Student: The target is tRNA 5-methylaminomethyl-2-thiouridine synthase from Bradyrhizobium.

Target sequence: MHIYQFHIAGLRPFHDREGMELPDAETAWAEALRLVRDIEGSLQPGESWSLDVVEDGTTIFRISLATEDLRIRRGSGPATTMTRSKTL

Starting antibody Fv, heavy and light chains: VH: QVQLVQSGAEVKKPGASVKVSCKASGYNDKMEAIHWVRQAPGQGLEWMGYIFVLINRLSYHQNFKDRVTMTRDTSISTAYMELSRLRSDDTAVYYCAREVFGDDEENGMDIWGQGTTVTVSS VL: DIVMSQSPSSLSASVGDRVTITCKSSQSIYDSYEGENGLAWYQQKPGKSPKLLIYWASNRASGVPDRFSGSGSGTDFTLTISSLQPEDFATYYCQQELGGYTFGQGTKLEIK

Predicted structure:
């Protein structure tokens, strides 16, 4: 049994101070994937996050996700003939 | 600006249960935990546990884990704390408090409900 | 549980005084992942909910006057009020956030 902490940075940060007592790293990985499912439904284009799995103070896994919103690229993108203005 | 509004005062007999509600009002787009903290008359603050709003995580202090149930209903932005098998020494003000996590946010319990007085007497 | 011990239990002071309140944890509350000490200070006035003053040992919460400051690391922490105002007479609590979110017993600050 080890103490595993699951820290999330970026989109919706979560500092897992207490952690969870789990039997092994395989079980900790399964919990990490479960947490990913809990937060993925709120992800918006252009957002990113990372999740660190920490075993007894040592980071052992990291899940990183990055998204790009290519509608807001700078520079010469495709010409837009009609755009809905937010400045109305 | 988020506010936490708790349910009203309760008077209970020993052996009963009490369920206190904590409704969040205002805009909230952050990862957050709702904590429950109680204060007996003339005494200090006692942490009871927390429940997260977005993720399926909760934690109970050892002193309460056999008698407390913390739940939430995200559709109405409300957290609940239920304490069973009440005793006279459970007489206290029960607070809910928010903790948020963010790069540009303060940490700690930054917003507190108004408190709910629970009186347990025979 | 990580036990939080505050000193003194009560204190009498005058407006304009400099006040220090100490808080000691039974073990280190330094969080190596965040690189911060998991300590907060709260102010509570009679009949009111607690108010966050300091987080991560030394950071003032929004709207907290700069006469309030926190310091310390590891196991030994201090809240300082550099010049007491009439509105500062209250009970003050430290709290660790590393495991179990335990509070100190409180320090009552009274007008002399």

Tutor: All structures and binding outcomes here are computed predictions, not measurements.

Student: Numbering sequentially along each chain, the first round is heavy Phe101Gly. What happens?

Tutor: Heavy Phe101 rests against target Pro13, Phe14 and His15. Removing its ring is predicted to be harmless, and the start remains the running best. Glycine only grazes target Pro13, so the ring's packing seems dispensable here.

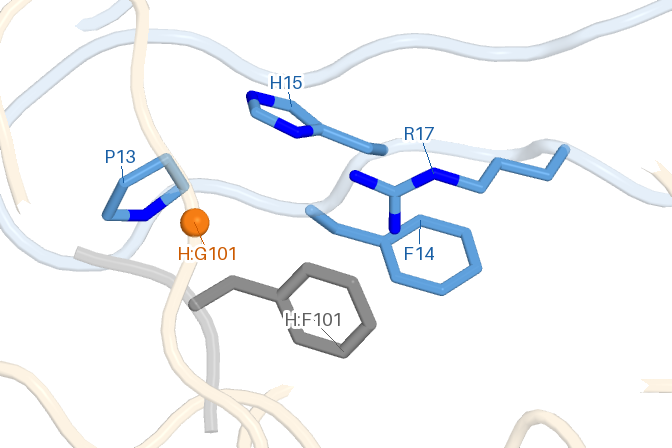
Heavy Phe101Gly, with the old side chain gray, the new residue orange, and target Pro13, Phe14, His15 and Arg17 blue. Only one of the repeated predictions is pictured each time, with dashes for its possible hydrogen bonds; the description keeps to bonds found in a majority of the models.

Student: What about light Gly99Tyr?

Tutor: The glycine just brushes target Glu18. Predicted affinity is about the same, and the change is not kept. Tyrosine only skims target Gln5 and Arg17, apparently finding little to pack against.

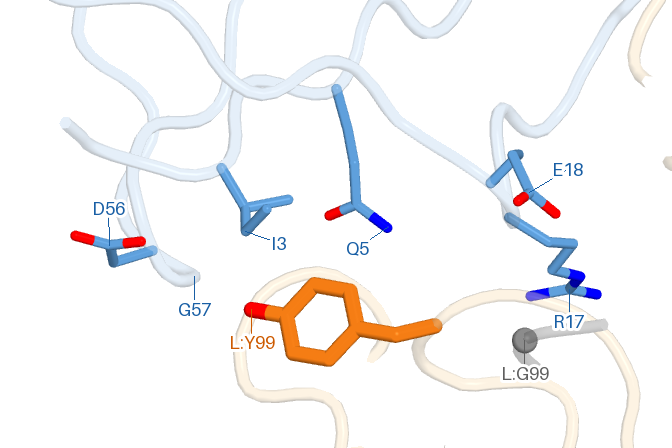
Light Gly99Tyr with target Gln5, Arg17 and Glu18.

Student: And heavy Arg57Glu/Phe101Tyr with light Tyr33Phe?

Tutor: Heavy Arg57 forms a salt bridge with target Asp16 and lies against Phe14 and Met20, while heavy Phe101 covers target Pro13 to His15. Light Tyr33 touches target His7, Asp52 and Val54, hydrogen-bonding to Asp52. The variant underperforms in silico and is dropped. It has no reliable pose; glutamate may repel target Asp16, but that change is not isolated.

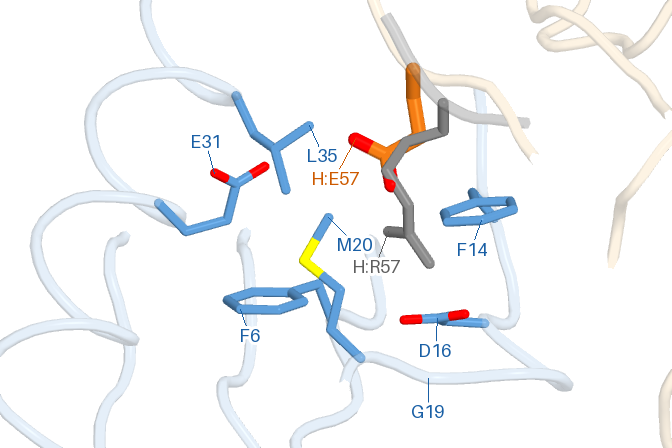
Heavy Arg57Glu with target Phe14, Asp16 and Met20.

Student: How does heavy Leu54Thr fare?

Tutor: The leucine leans on target Arg12. The modelled interaction hardly shifts, so leucine stays. Threonine makes no lasting contact, and heavy Ile55 and Phe101 lose some packing, evidently at little cost.

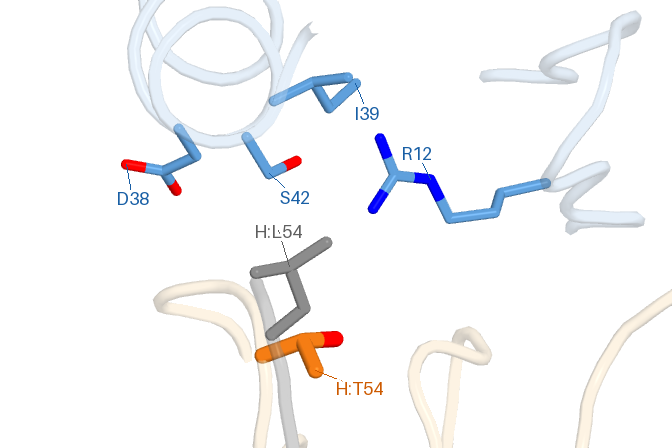
Heavy Leu54Thr with target Arg12, Asp38 and Ser42.

Student: What of heavy Ile55Glu with light Tyr33Phe/Tyr101Arg?

Tutor: Heavy Ile55 nestles against target Phe14, Leu35 and Asp38. Light Tyr33 and Tyr101 hydrogen-bond to target Asp52 and Arg17, respectively. This is a poorer predicted binder and is set aside. Its placement is uncertain, though a carboxylate among hydrophobic residues, or an arginine beside target Arg17, could be costly.

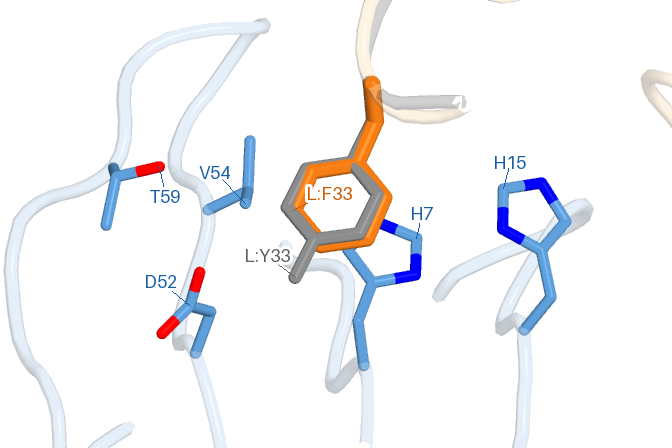
Light Tyr33Phe, overlaid on the earlier design's pose, with target His7, Asp52 and Val54.

Student: Next is heavy Asn28Leu with light Glu97Leu/Gly100Leu.

Tutor: Heavy Asn28 has no stable contact. Light Glu97 holds target Arg17 through packing, a salt bridge and a backbone hydrogen bond, and light Gly100's backbone bonds to target Glu18. Predicted affinity is higher, making this the running best.

Light Leu97 keeps only the backbone bond, light Leu100 grazes target Glu18, and heavy Leu28 remains unengaged. Heavy Phe101 trades target Pro13 and His15 for Arg17, and light Tyr33 loses its hydrogen bond. These contacts don't explain the gain.

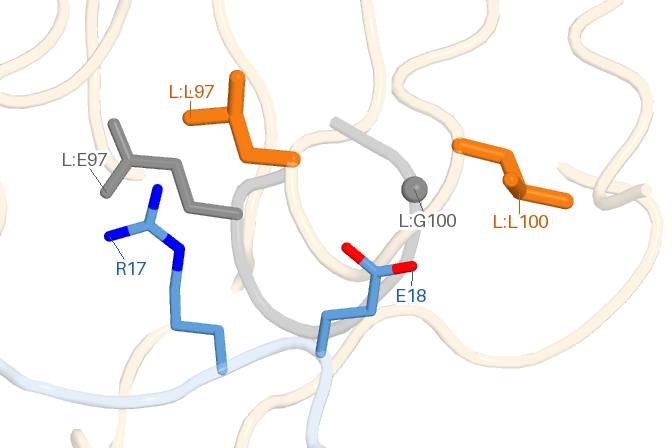
Light Glu97Leu/Gly100Leu with target Arg17 and Glu18.

Student: What does heavy Phe52Val/Arg57Val do?

Tutor: Heavy Phe52 touches target Phe14. Heavy Arg57 pairs with target Asp16, bonds to the Gly19 backbone and lies against Met20. The pair outperforms the running best in silico and is carried forward. Heavy Val52 still reaches target Phe14, whereas heavy Val57 merely skims target Arg34 and Leu35. Heavy Met31 gains packing with target Arg12. The smaller residue at heavy 52 may fit more easily, but this round cannot separate the changes.

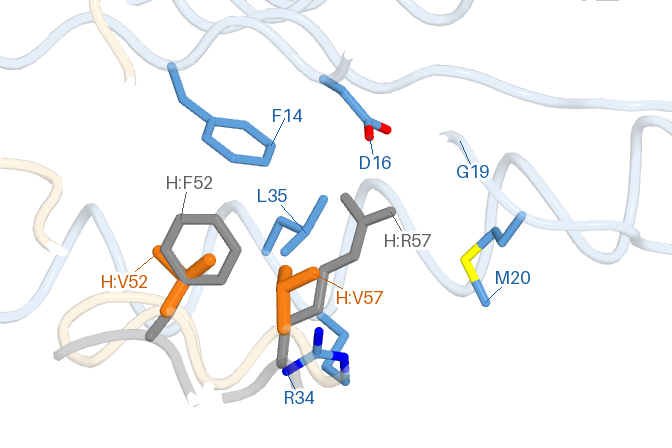
Heavy Phe52Val/Arg57Val with target Phe14, Asp16, Met20 and Leu35.

Student: And heavy Tyr50His/Ile55Lys with light Tyr33Gln?

Tutor: Heavy Tyr50 hydrogen-bonds to target Glu18. Heavy Ile55 sits against target Phe14, Leu35 and Asp38, with a backbone bond to Arg34, and light Tyr33 touches target His7 and His15. The modelled interaction gets far weaker, and nothing is kept. No dependable pose emerges; lysine's charge in a largely hydrophobic patch is one plausible cause.

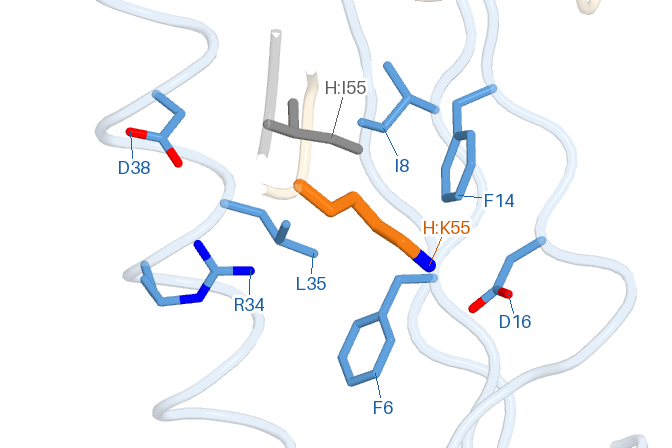
Heavy Ile55Lys, overlaid on the earlier design's pose, with target Phe14, Leu35 and Asp38.

Student: What happens with heavy Val57Arg?

Tutor: The valine scarcely reaches target Arg34 and Leu35. Restoring arginine is predicted to be helpful and gives the new running best. Its contacts with target Asp16, Gly19 and Met20 return, probably because it supplies both reach and positive charge, and light Asp31 now meets target Arg17. Only heavy Phe52Val distinguishes this design from round six, so that change earns credit too.

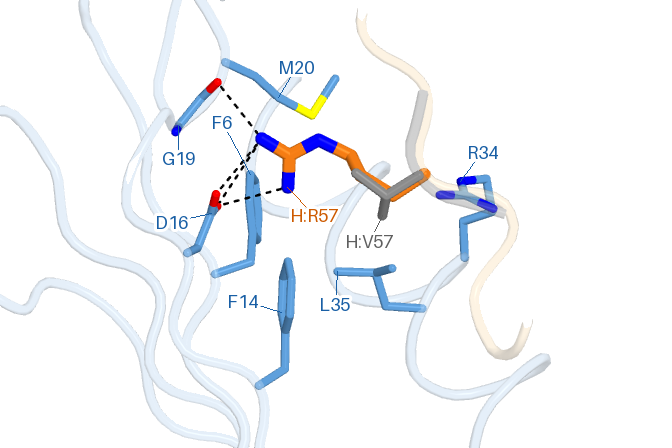
Heavy Val57Arg with target Asp16, Gly19 and Met20.

Student: How about heavy Asp29Ala with light Leu97Val?

Tutor: Heavy Asp29 brushes target Arg12, and light Leu97's backbone bonds to target Arg17. Predicted affinity is lower, so neither change stays. Alanine keeps the glancing contact, but valine loses the bond. Hydrogen bonds from heavy Tyr50 and Phe101 to target Glu18 and His15 also disappear. Valine's branching close to the backbone may shift the loop, though the alanine could contribute.

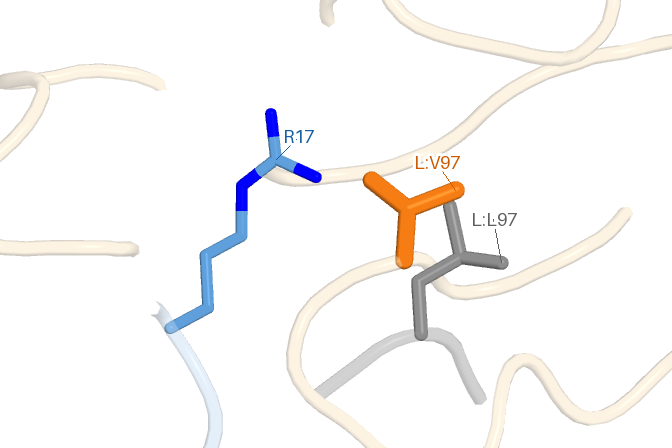
Light Leu97Val with target Arg17.

Student: And heavy Gly102Leu?

Tutor: This glycine lightly touches target Pro13 and His15. The variant is a far poorer predicted binder and is discarded. Leucine packs against target Pro13, but heavy Phe101 loses its backbone-to-backbone bond with target His15. Heavy Asp103 and light Glu34 also lose packing with target His15 and Arg17, respectively. Glycine's smallness or flexibility probably lets this loop settle against the target.

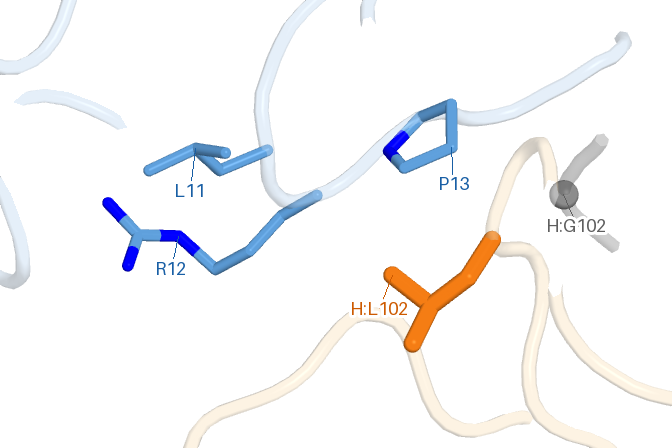
Heavy Gly102Leu with target Leu11, Arg12 and Pro13.

Student: What comes of heavy Arg57Phe/Glu99Asp/Phe101Met?

Tutor: Heavy Arg57 engages target Asp16, Gly19 and Met20, and heavy Glu99 forms a salt bridge with target Arg17. Heavy Phe101 touches target Phe14 and bonds to the His15 backbone. Together the changes are predicted to be harmful and are dropped. Heavy Phe57 packs broadly on target Phe6, Phe14, Asp16, Met20 and Leu35, but both salt bridges vanish, and heavy Met101 keeps the packing without the bond. Added hydrophobic contact seemingly cannot replace those polar links.

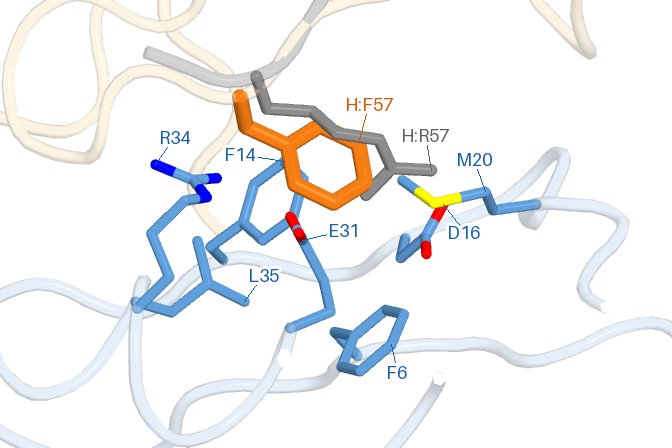
Heavy Arg57Phe with target Phe6, Phe14, Asp16, Met20 and Leu35.

Student: What about heavy Ile55Asn/Gly102Leu with light Asp31Trp?

Tutor: Heavy Ile55 contacts target Phe14, Leu35 and Arg34, heavy Gly102 grazes target Pro13 and His15, and light Asp31 rests on target Arg17. Predicted affinity is much lower, and the running best stands. The variant cannot be placed with confidence. Heavy Gly102Leu was very costly alone and may suffice to explain this.

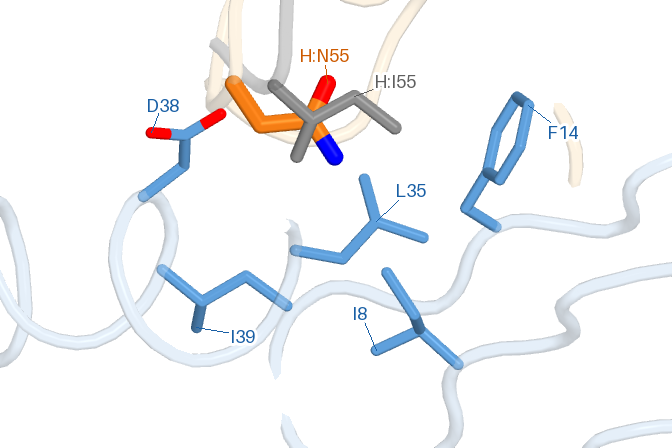
Heavy Ile55Asn with target Ile8, Phe14 and Leu35.

Student: Next is heavy Leu54Glu/Asn56Gly with light Leu100Gly.

Tutor: Heavy Leu54 lies against target Arg12, heavy Asn56 skims target Arg34 and Asp38, and light Leu100 brushes target Glu18. The combination underperforms in silico and is not kept. Heavy Glu54 gains a salt bridge to target Arg12 and a hydrogen bond to Ser42, while the glycines contribute little contact. However, heavy Met31 and light Asp31 lose packing, and light Leu98 loses a backbone bond with target Glu18. The glycines may loosen their loops enough to outweigh the new bonds.

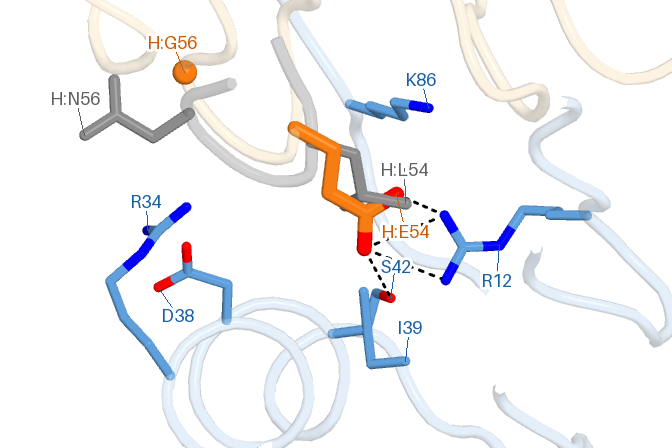
Heavy Leu54Glu/Asn56Gly with target Arg12, Arg34, Asp38 and Ser42.

Student: How does light Gly99Asp do?

Tutor: The glycine sits at the edge of target Glu18. The modelled interaction gets weaker, so glycine stays. Aspartate puts a negative charge near that glutamate. Since the larger tyrosine was tolerated earlier, repulsion is a likelier cause than bulk.

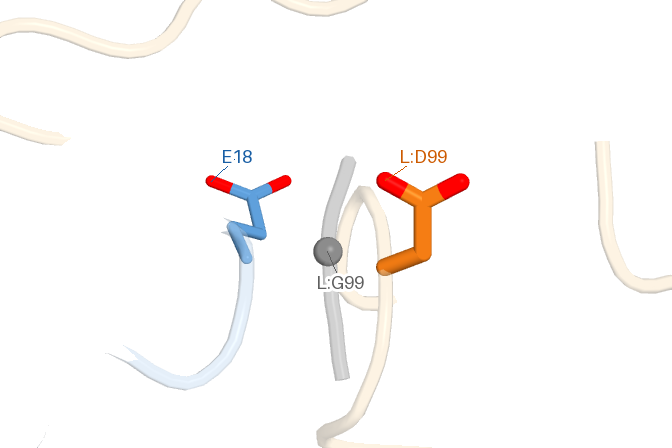
Light Gly99Asp with target Glu18.

Student: And heavy Ile55Leu with light Leu97Tyr?

Tutor: Heavy Ile55 packs against target Phe14 and Leu35 and bonds through its backbone to Arg34; light Leu97's backbone bonds to target Arg17. The result is a poorer predicted binder, and it is set aside. Heavy Leu55 retains only target Phe14, and light Tyr97 touches target Arg17 without the bond. Heavy Tyr50 and Arg57 also lose contacts. Shape may matter at either changed position, beyond hydrophobicity.

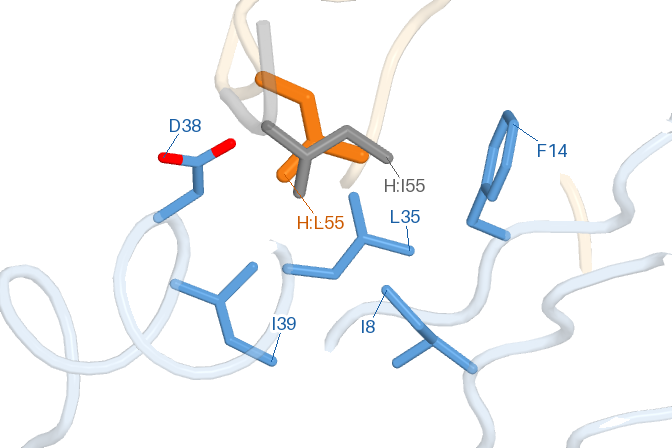
Heavy Ile55Leu with target Ile8, Phe14 and Leu35.

Student: What does light Gly38Val do?

Tutor: This glycine has no persistent target contact. The modelled interaction gets stronger, and the variant becomes the running best. Valine only just reaches target Arg17, while heavy Asp103 loses its packing with target His15. Valine might brace the residues surrounding that arginine, but the contacts alone don't explain the gain.

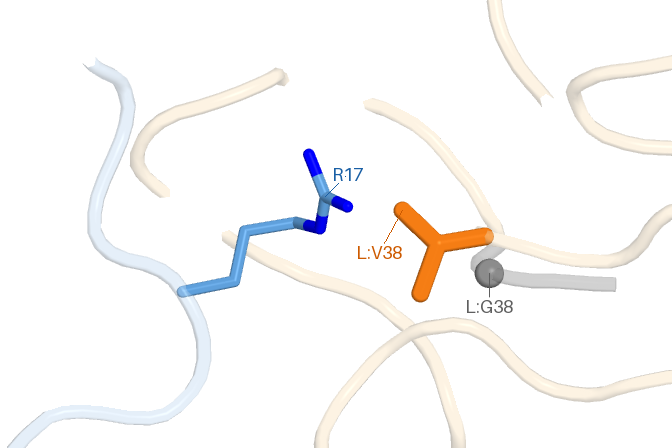
Light Gly38Val with target Arg17.

Student: Which design comes out on top?

Tutor: The one carrying heavy Asn28Leu/Phe52Val and light Gly38Val/Glu97Leu/Gly100Leu, a far better predicted binder than the start, with a confidently modelled interface.

Its sequence: VH: QVQLVQSGAEVKKPGASVKVSCKASGYLDKMEAIHWVRQAPGQGLEWMGYIVVLINRLSYHQNFKDRVTMTRDTSISTAYMELSRLRSDDTAVYYCAREVFGDDEENGMDIWGQGTTVTVSS VL: DIVMSQSPSSLSASVGDRVTITCKSSQSIYDSYEGENVLAWYQQKPGKSPKLLIYWASNRASGVPDRFSGSGSGTDFTLTISSLQPEDFATYYCQQLLGLYTFGQGTKLEIK

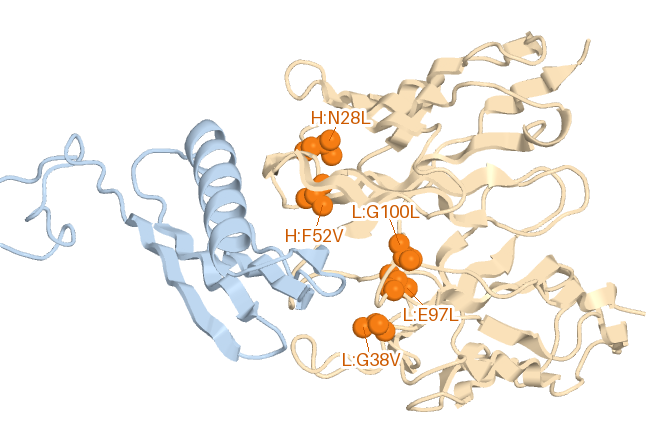
The whole final complex, with the target pale blue, the binder pale orange, and side chains that differ from the start as orange spheres.

Student: So what does this target want from a binder?

Tutor: The predictions favor a close fit to the target loop from Arg12 to Gly19, with complementary charges. Heavy Arg57 pairs with target Asp16. Heavy Glu99 and light Glu34 form salt bridges with target Arg17, which also hydrogen-bonds to light Tyr101 and the light Leu97 backbone. Heavy Tyr50 and Ser59 offer hydroxyls to target Glu18.

Around target Phe14, they favor compact hydrophobic residues: valine at heavy 52, and isoleucine at heavy 55, which also reaches target Ile8 and Leu35. Valine at light 38 and glycine at heavy 102 each have support from a single change, whereas the heavy Leu54 and Phe101 side chains look replaceable, at least in the starting design.

They disfavor bulk at heavy 102 and negative charge at light 99. Less certainly, because those changes came in groups, they also argue against polar or charged residues at heavy 55, valine or tyrosine at light 97, and giving up the heavy chain's salt bridges for extra packing.